The target is a bacterial transglycosylase SLT domain-containing protein: MSGSVKYLHFLHHRYFRDPETDELNRWLVTFAACNAGPAKVTRLRTEAGSMGFDPNTWFRNVELVAAKRIGRETVQYVSNIYKRQRRPCNSGGATC

The starting nanobody, numbered sequentially along its chain: EVQLVESGGGLVQAGGSLRLSCVASGITISDDLLAWYRQPPGNERDWVATIYSYRINYADSVKGRFTVSRDNAKNTLYLQMNSLEPEDTATYYCWDFDNYIWGQGTLVTVSS

Modelled complex:
Amino acid sequence: MSGSVKYLHFLHHRYFRDPETDELNRWLVTFAACNAGPAKVTRLRTEAGSMGFDPNTWFRNVELVAAKRIGRETVQYVSNIYKRQRRPCNSGGATC
Amino acid sequence: EVQLVESGGGLVQAGGSLRLSCVASGITISDDLLAWYRQPPGNERDWVATIYSYRINYADSVKGRFTVSRDNAKNTLYLQMNSLEPEDTATYYCWDFDNYIWGQGTLVTVSS
């Protein structure tokens, strides 16, 4: 198992386990954290909530705050993974 | 020179209404993440509302009473404040997240 896949699974299991976040969005914020770091993504979710966006929804919510705060690289990274795979990180072949 | 200028503040009795304007010059604000904040006397600035794209978010304390709108042709952000309460007394600021610019503020005083 590659280091990237191990790290992705670590982030998914360790950080983004809120019961209000559905499984798709938990993976989406995990991909964002793989690119930008889990501490930064956590701060972005908190900031999004403080401005009335849903911290448990990536598309059209946390994504917008991320684009403004850290630029579009992470947003495009998550979008490209989602668009290409719909489930870009499975046990057999995820890329991070 | 890039600036935001708020206007429309004043003295109003409780239950009254005011409309605040925030006029931008030197930049175009049509696609920006914009917000209204307020600073009650002796307190920190509090978030009031945010507008970005099709989304408008309000603080719970102002929902149903305040309305944000944007007129791109006039490069202006608005805050319509209805059913004003003494707790709404504050200096109101507009904020442009994209350019990191505050306006100078406009004072709203709501008398009981």

All structures and binding effects here are model predictions, so experiments might show something different.

## Positions 52 and 97

What happens with the nanobody swaps Y52->N in CDR2 and F97->I in CDR3? Predicted affinity falls. Y52 lay against target L64 and K68, and F97 against target M51 and R69. This candidate has no reliable pose, so lost nonpolar contact is only a guess.

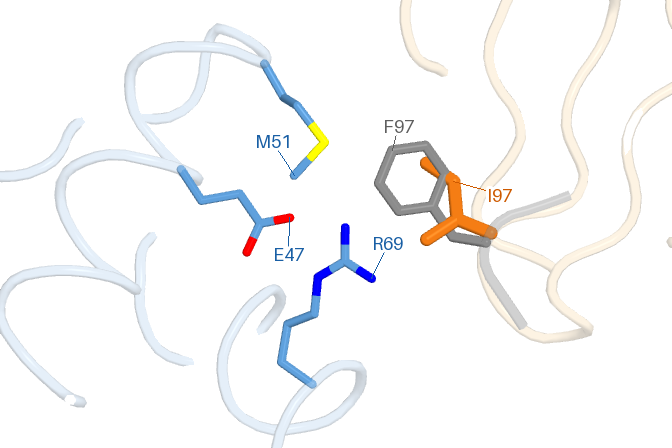
F97->I near target E47, M51 and R69, overlaid on the earlier pose, with the old side chain gray, the new orange and target residues blue. Throughout, dashed lines are the polar contacts of just the one model drawn; the text goes by what most predictions agree on, which may be fewer bonds.

## Positions 98 and 100

How about D98->L and Y100->N, both in CDR3? The predicted effect is negative. D98 formed a salt bridge with target K68, while Y100 only grazed target R69. No dependable pose emerges, but leucine cannot supply that charge pairing.

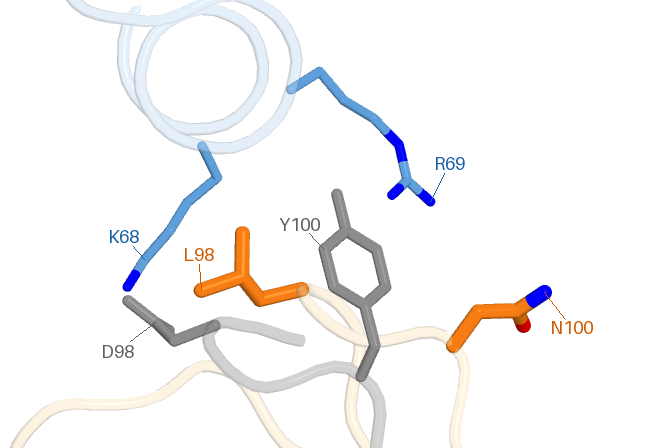
D98->L and Y100->N with target K68 and R69.

## Positions 32 and 52

Suppose we combine D32->F in CDR1 with Y52->S? The candidate comes out behind in the prediction. D32 hardly reached target K68, whereas Y52 covered both it and L64. Small, polar serine may cover them poorly, though the pose is uncertain and either swap could be responsible.

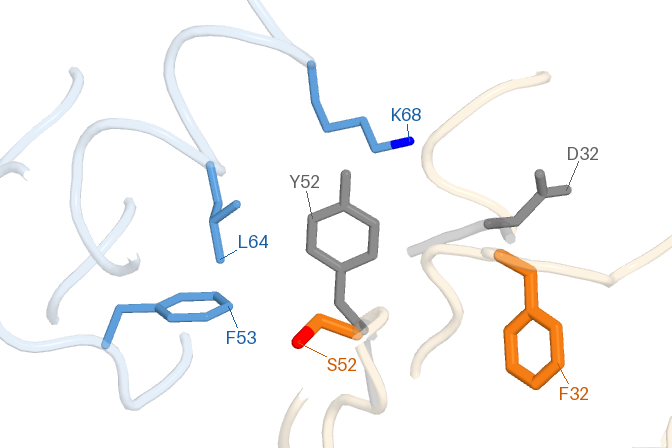
Y52->S and D32->F overlaid on the earlier pose, with target F53, L64 and K68.

## Position 50

What does T50->W do in CDR2? It is disfavored by the calculation. Threonine only brushed target M51 and F53, and the tryptophan version cannot be placed with confidence. Perhaps the large ring lacks room.

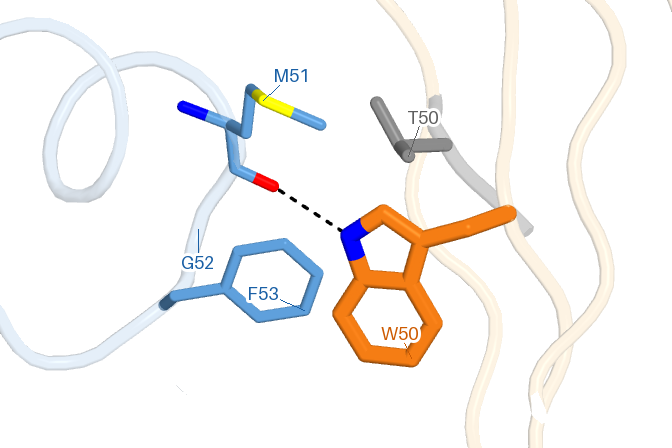
T50->W beside target M51, G52 and F53.

## Positions 30 and 97

And S30->R in CDR1 with F97->L? The modelled interface improves, making this the current lead. L97 keeps phenylalanine's contacts with target M51 and R69 and adds K68, which binder L33 releases. Leucine may fit these long side chains better. Position 30 makes no lasting contact before or after, but neither swap is tested alone.

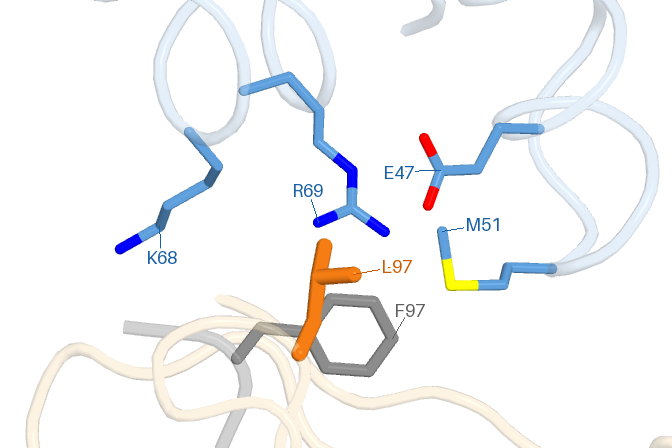
F97->L among target E47, M51, K68 and R69.

## Positions 50 and 98

Where do T50->L and D98->Y take us? Predicted affinity falls sharply, and no trustworthy pose remains. In the current lead, T50 hydrogen-bonds to the backbone of target M51 and rests on F53, while D98 pairs with target K68. Removing both the hydroxyl and the charge plausibly costs both polar links.

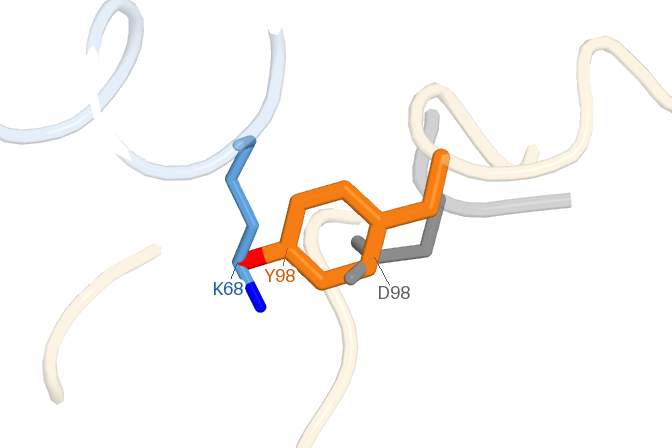
D98->Y overlaid on the earlier pose, with target K68.

## Position 50 again

What of T50->E alone? The predicted effect is strongly negative, with the binder's placement unresolved. Glutamate is longer than threonine and, when charged, cannot donate a hydrogen bond to the target M51 backbone. Its charge probably also sits poorly beside target F53.

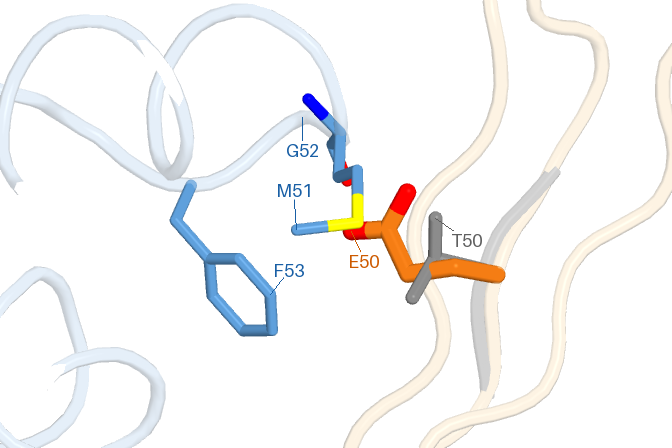
T50->E overlaid on the earlier pose, with target M51, G52 and F53.

## Position 98

How does D98->W fare? It comes out far behind in the prediction and lacks a convincing pose. Tryptophan offers surface but no charge for target K68. Like leucine and tyrosine here, it suggests that bulk cannot replace the salt bridge.

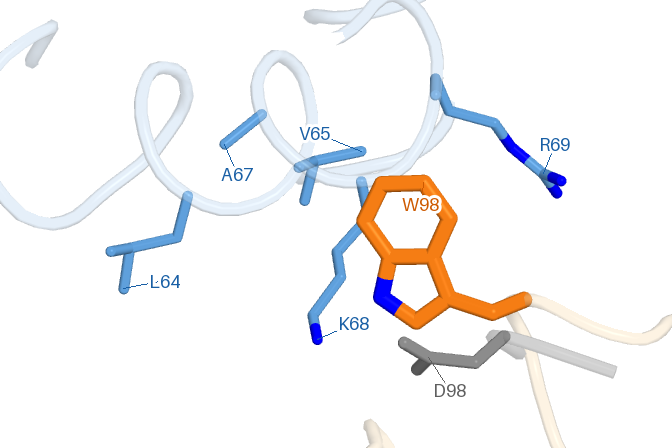
D98->W overlaid on the earlier pose, with target L64, V65, A67, K68 and R69.

## Positions 52 and 100

What follows from Y52->R with Y100->H? The modelled interface deteriorates greatly, leaving no clear pose. Arginine would bring positive charge to where Y52 meets target L64 and K68, perhaps repelling the lysine. Y100's packing and hydrogen bond with target R69 may suffer too.

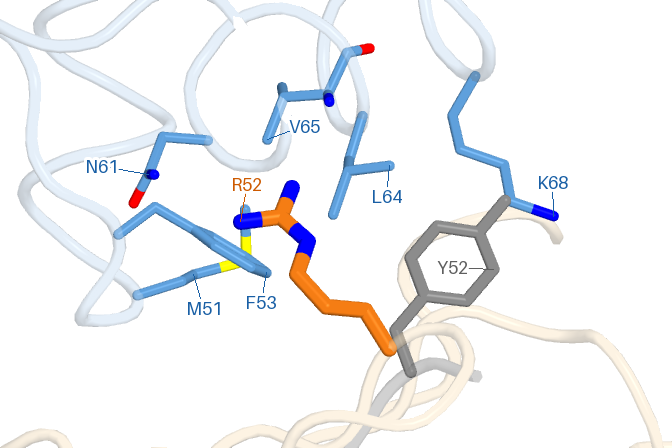
Y52->R overlaid on the earlier pose, with target M51, F53, N61, L64, V65 and K68.

## Positions 33 and 52

Now, L33->F in CDR1 with Y52->K? The pair is heavily disfavored by the calculation. L33 nestled against target M51 and F53, where a ring could crowd, and lysine again puts like charge near target K68. Without a settled pose, both explanations are tentative.

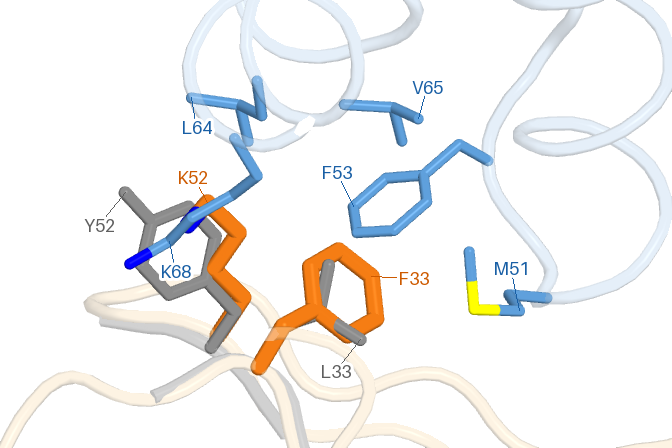
L33->F and Y52->K overlaid on the earlier pose, with target M51, F53, L64, V65 and K68.

## Positions 50 and 97

What if T50->I accompanies the reversal L97->F? Predicted affinity falls steeply, and the pose becomes unreliable. Isoleucine branches like threonine but lacks the hydroxyl for the target M51 backbone. The leucine touching target M51, K68 and R69 goes too, so the causes cannot be separated.

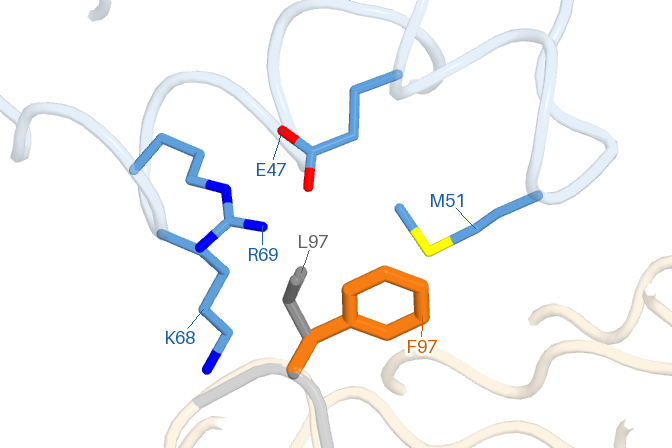
L97->F overlaid on the earlier pose, with target E47, M51, K68 and R69.

## Position 52

What does Y52->L bring? It comes out ahead in the prediction and becomes the current lead. Leucine keeps contact with target L64 but leaves K68, and binder Y54 loses its packing and hydrogen bond with target R60. Those losses do not explain the gain, though a compact, nonpolar side chain may suit L64.

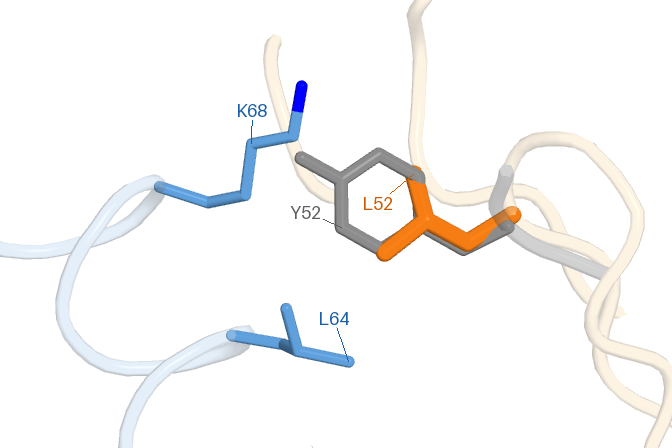
Y52->L with target L64 and K68.

## Positions 54 and 100

How do Y54->E in CDR2 and Y100->D perform together? The predicted effect is positive, and both carry into the current lead. Position 54 stays clear of the target, position 100 stops touching target R69, and binder W95 now meets target M51. Neither acid forms a steady salt bridge, although their charge may complement this basic patch from a distance.

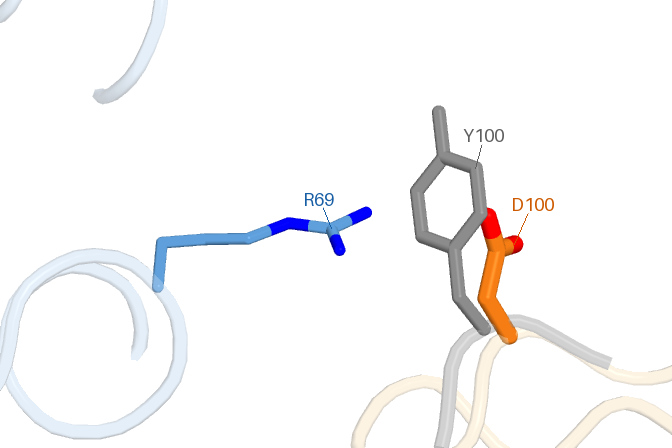
Y100->D with target R69.

## Positions 52 and 97 again

What about L52->V with L97->P? The modelled interface deteriorates severely. V52 adds target F53 and K68 to L64, but P97 trades leucine's packing for a backbone hydrogen bond to target R69. Despite gains at binder L33 and N57, W95 leaves target M51 and D98 loses its salt bridge. Proline may be reshaping CDR3.

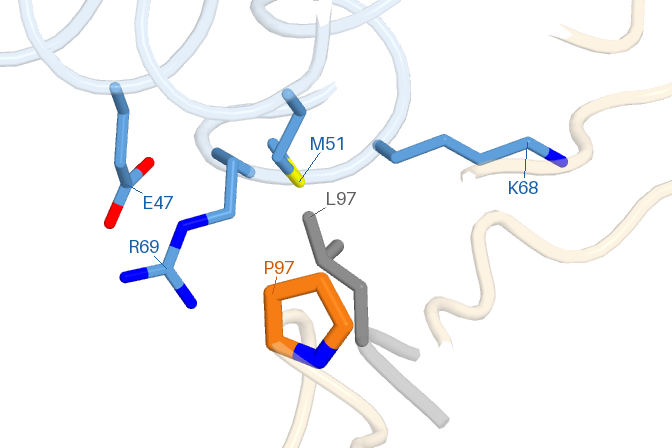
L97->P with target E47, M51, K68 and R69.

## Position 55

R55 in CDR2 sits near the like-charged target R60, so what does R55->D do? Predicted affinity falls a long way. Aspartate forms a salt bridge with R60, but gives up arginine's packing on target F53 and hydrogen bonds to N61 and the R60 backbone. Binder N57 also loses its bond to the target M51 backbone. Reach and hydrogen bonding apparently outweigh charge matching.

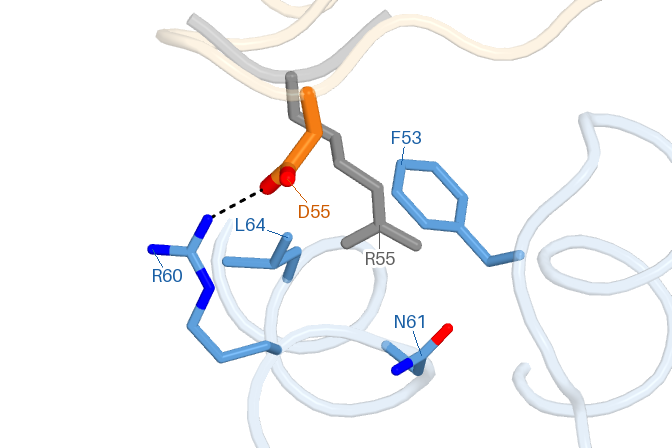
R55->D with target F53, R60, N61 and L64.

## Position 33

And L33->F by itself? It is disfavored by the calculation. The ring keeps target M51 and F53 and adds V65 and K68, while binder L52 and N57 also gain contacts. Yet binder W95 leaves target M51 and L97 leaves K68, suggesting that the extra bulk displaces CDR3.

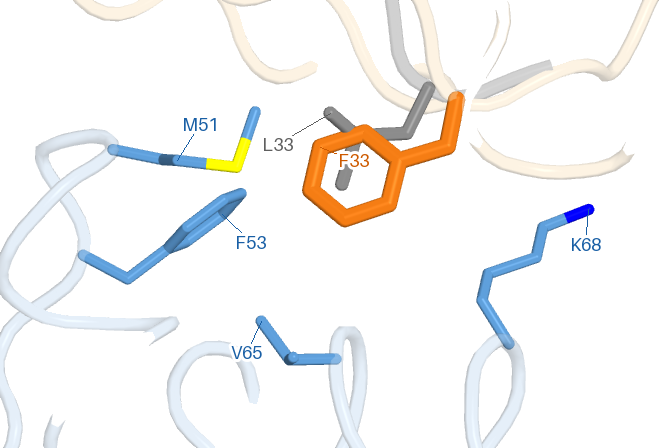
L33->F with target M51, F53, V65 and K68.

## Position 31

What comes of D31->S in CDR1? The candidate lands far behind in the prediction. D31's backbone hydrogen-bonded to target K68, whereas S31 holds no lasting contact. Binder L33 shifts from target F53 to K68, W95 leaves M51 and L97 leaves R69. Serine has the same backbone, so aspartate may help through its charge or by positioning the loop.

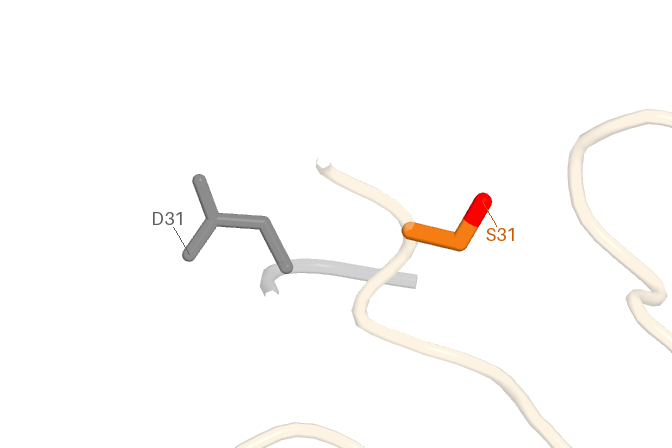
D31->S, with the old binder overlaid on the new pose and no target residue near enough to draw.

## What the target wants

The best design carries S30->R, Y52->L, Y54->E, F97->L and Y100->D. It comes out far ahead of the start in the prediction, with moderate confidence in its interface.

Its sequence is: EVQLVESGGGLVQAGGSLRLSCVASGITIRDDLLAWYRQPPGNERDWVATILSERINYADSVKGRFTVSRDNAKNTLYLQMNSLEPEDTATYYCWDLDNDIWGQGTLVTVSS

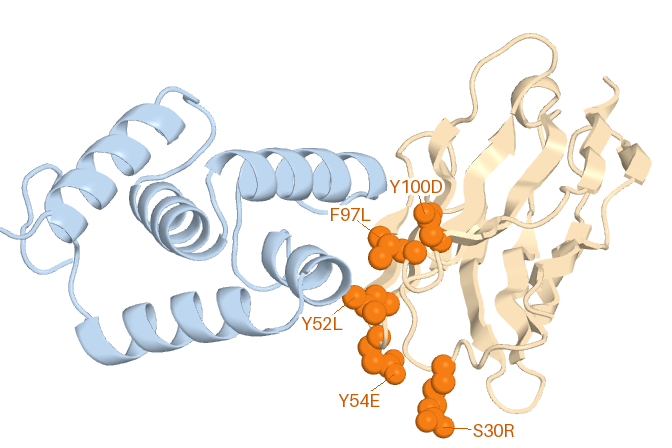
The final complex, with the target pale blue, the binder pale orange and changed side chains as orange spheres.

The predictions favor covering the target's helical M51, L64, K68 and R69 with moderately sized nonpolar side chains: leucines at binder positions 33, 52 and 97. Binder W95 and framework W47 also rest on M51, though neither was varied.

Around that core, they favor the small hydroxyl of binder T50 at the target M51 backbone, the long R55 across the target loop residues F53, R60 and N61, and aspartates at 31 and 98 facing target K68. Acids at binder 54 and 100 are accommodated without steady contact.

The calculations argue against larger residues at 50, uncharged bulk at 98, a ring at 33, aspartate at 55 and serine at 31. From paired swaps only, they also discourage small polar or positive residues at 52 and proline at 97.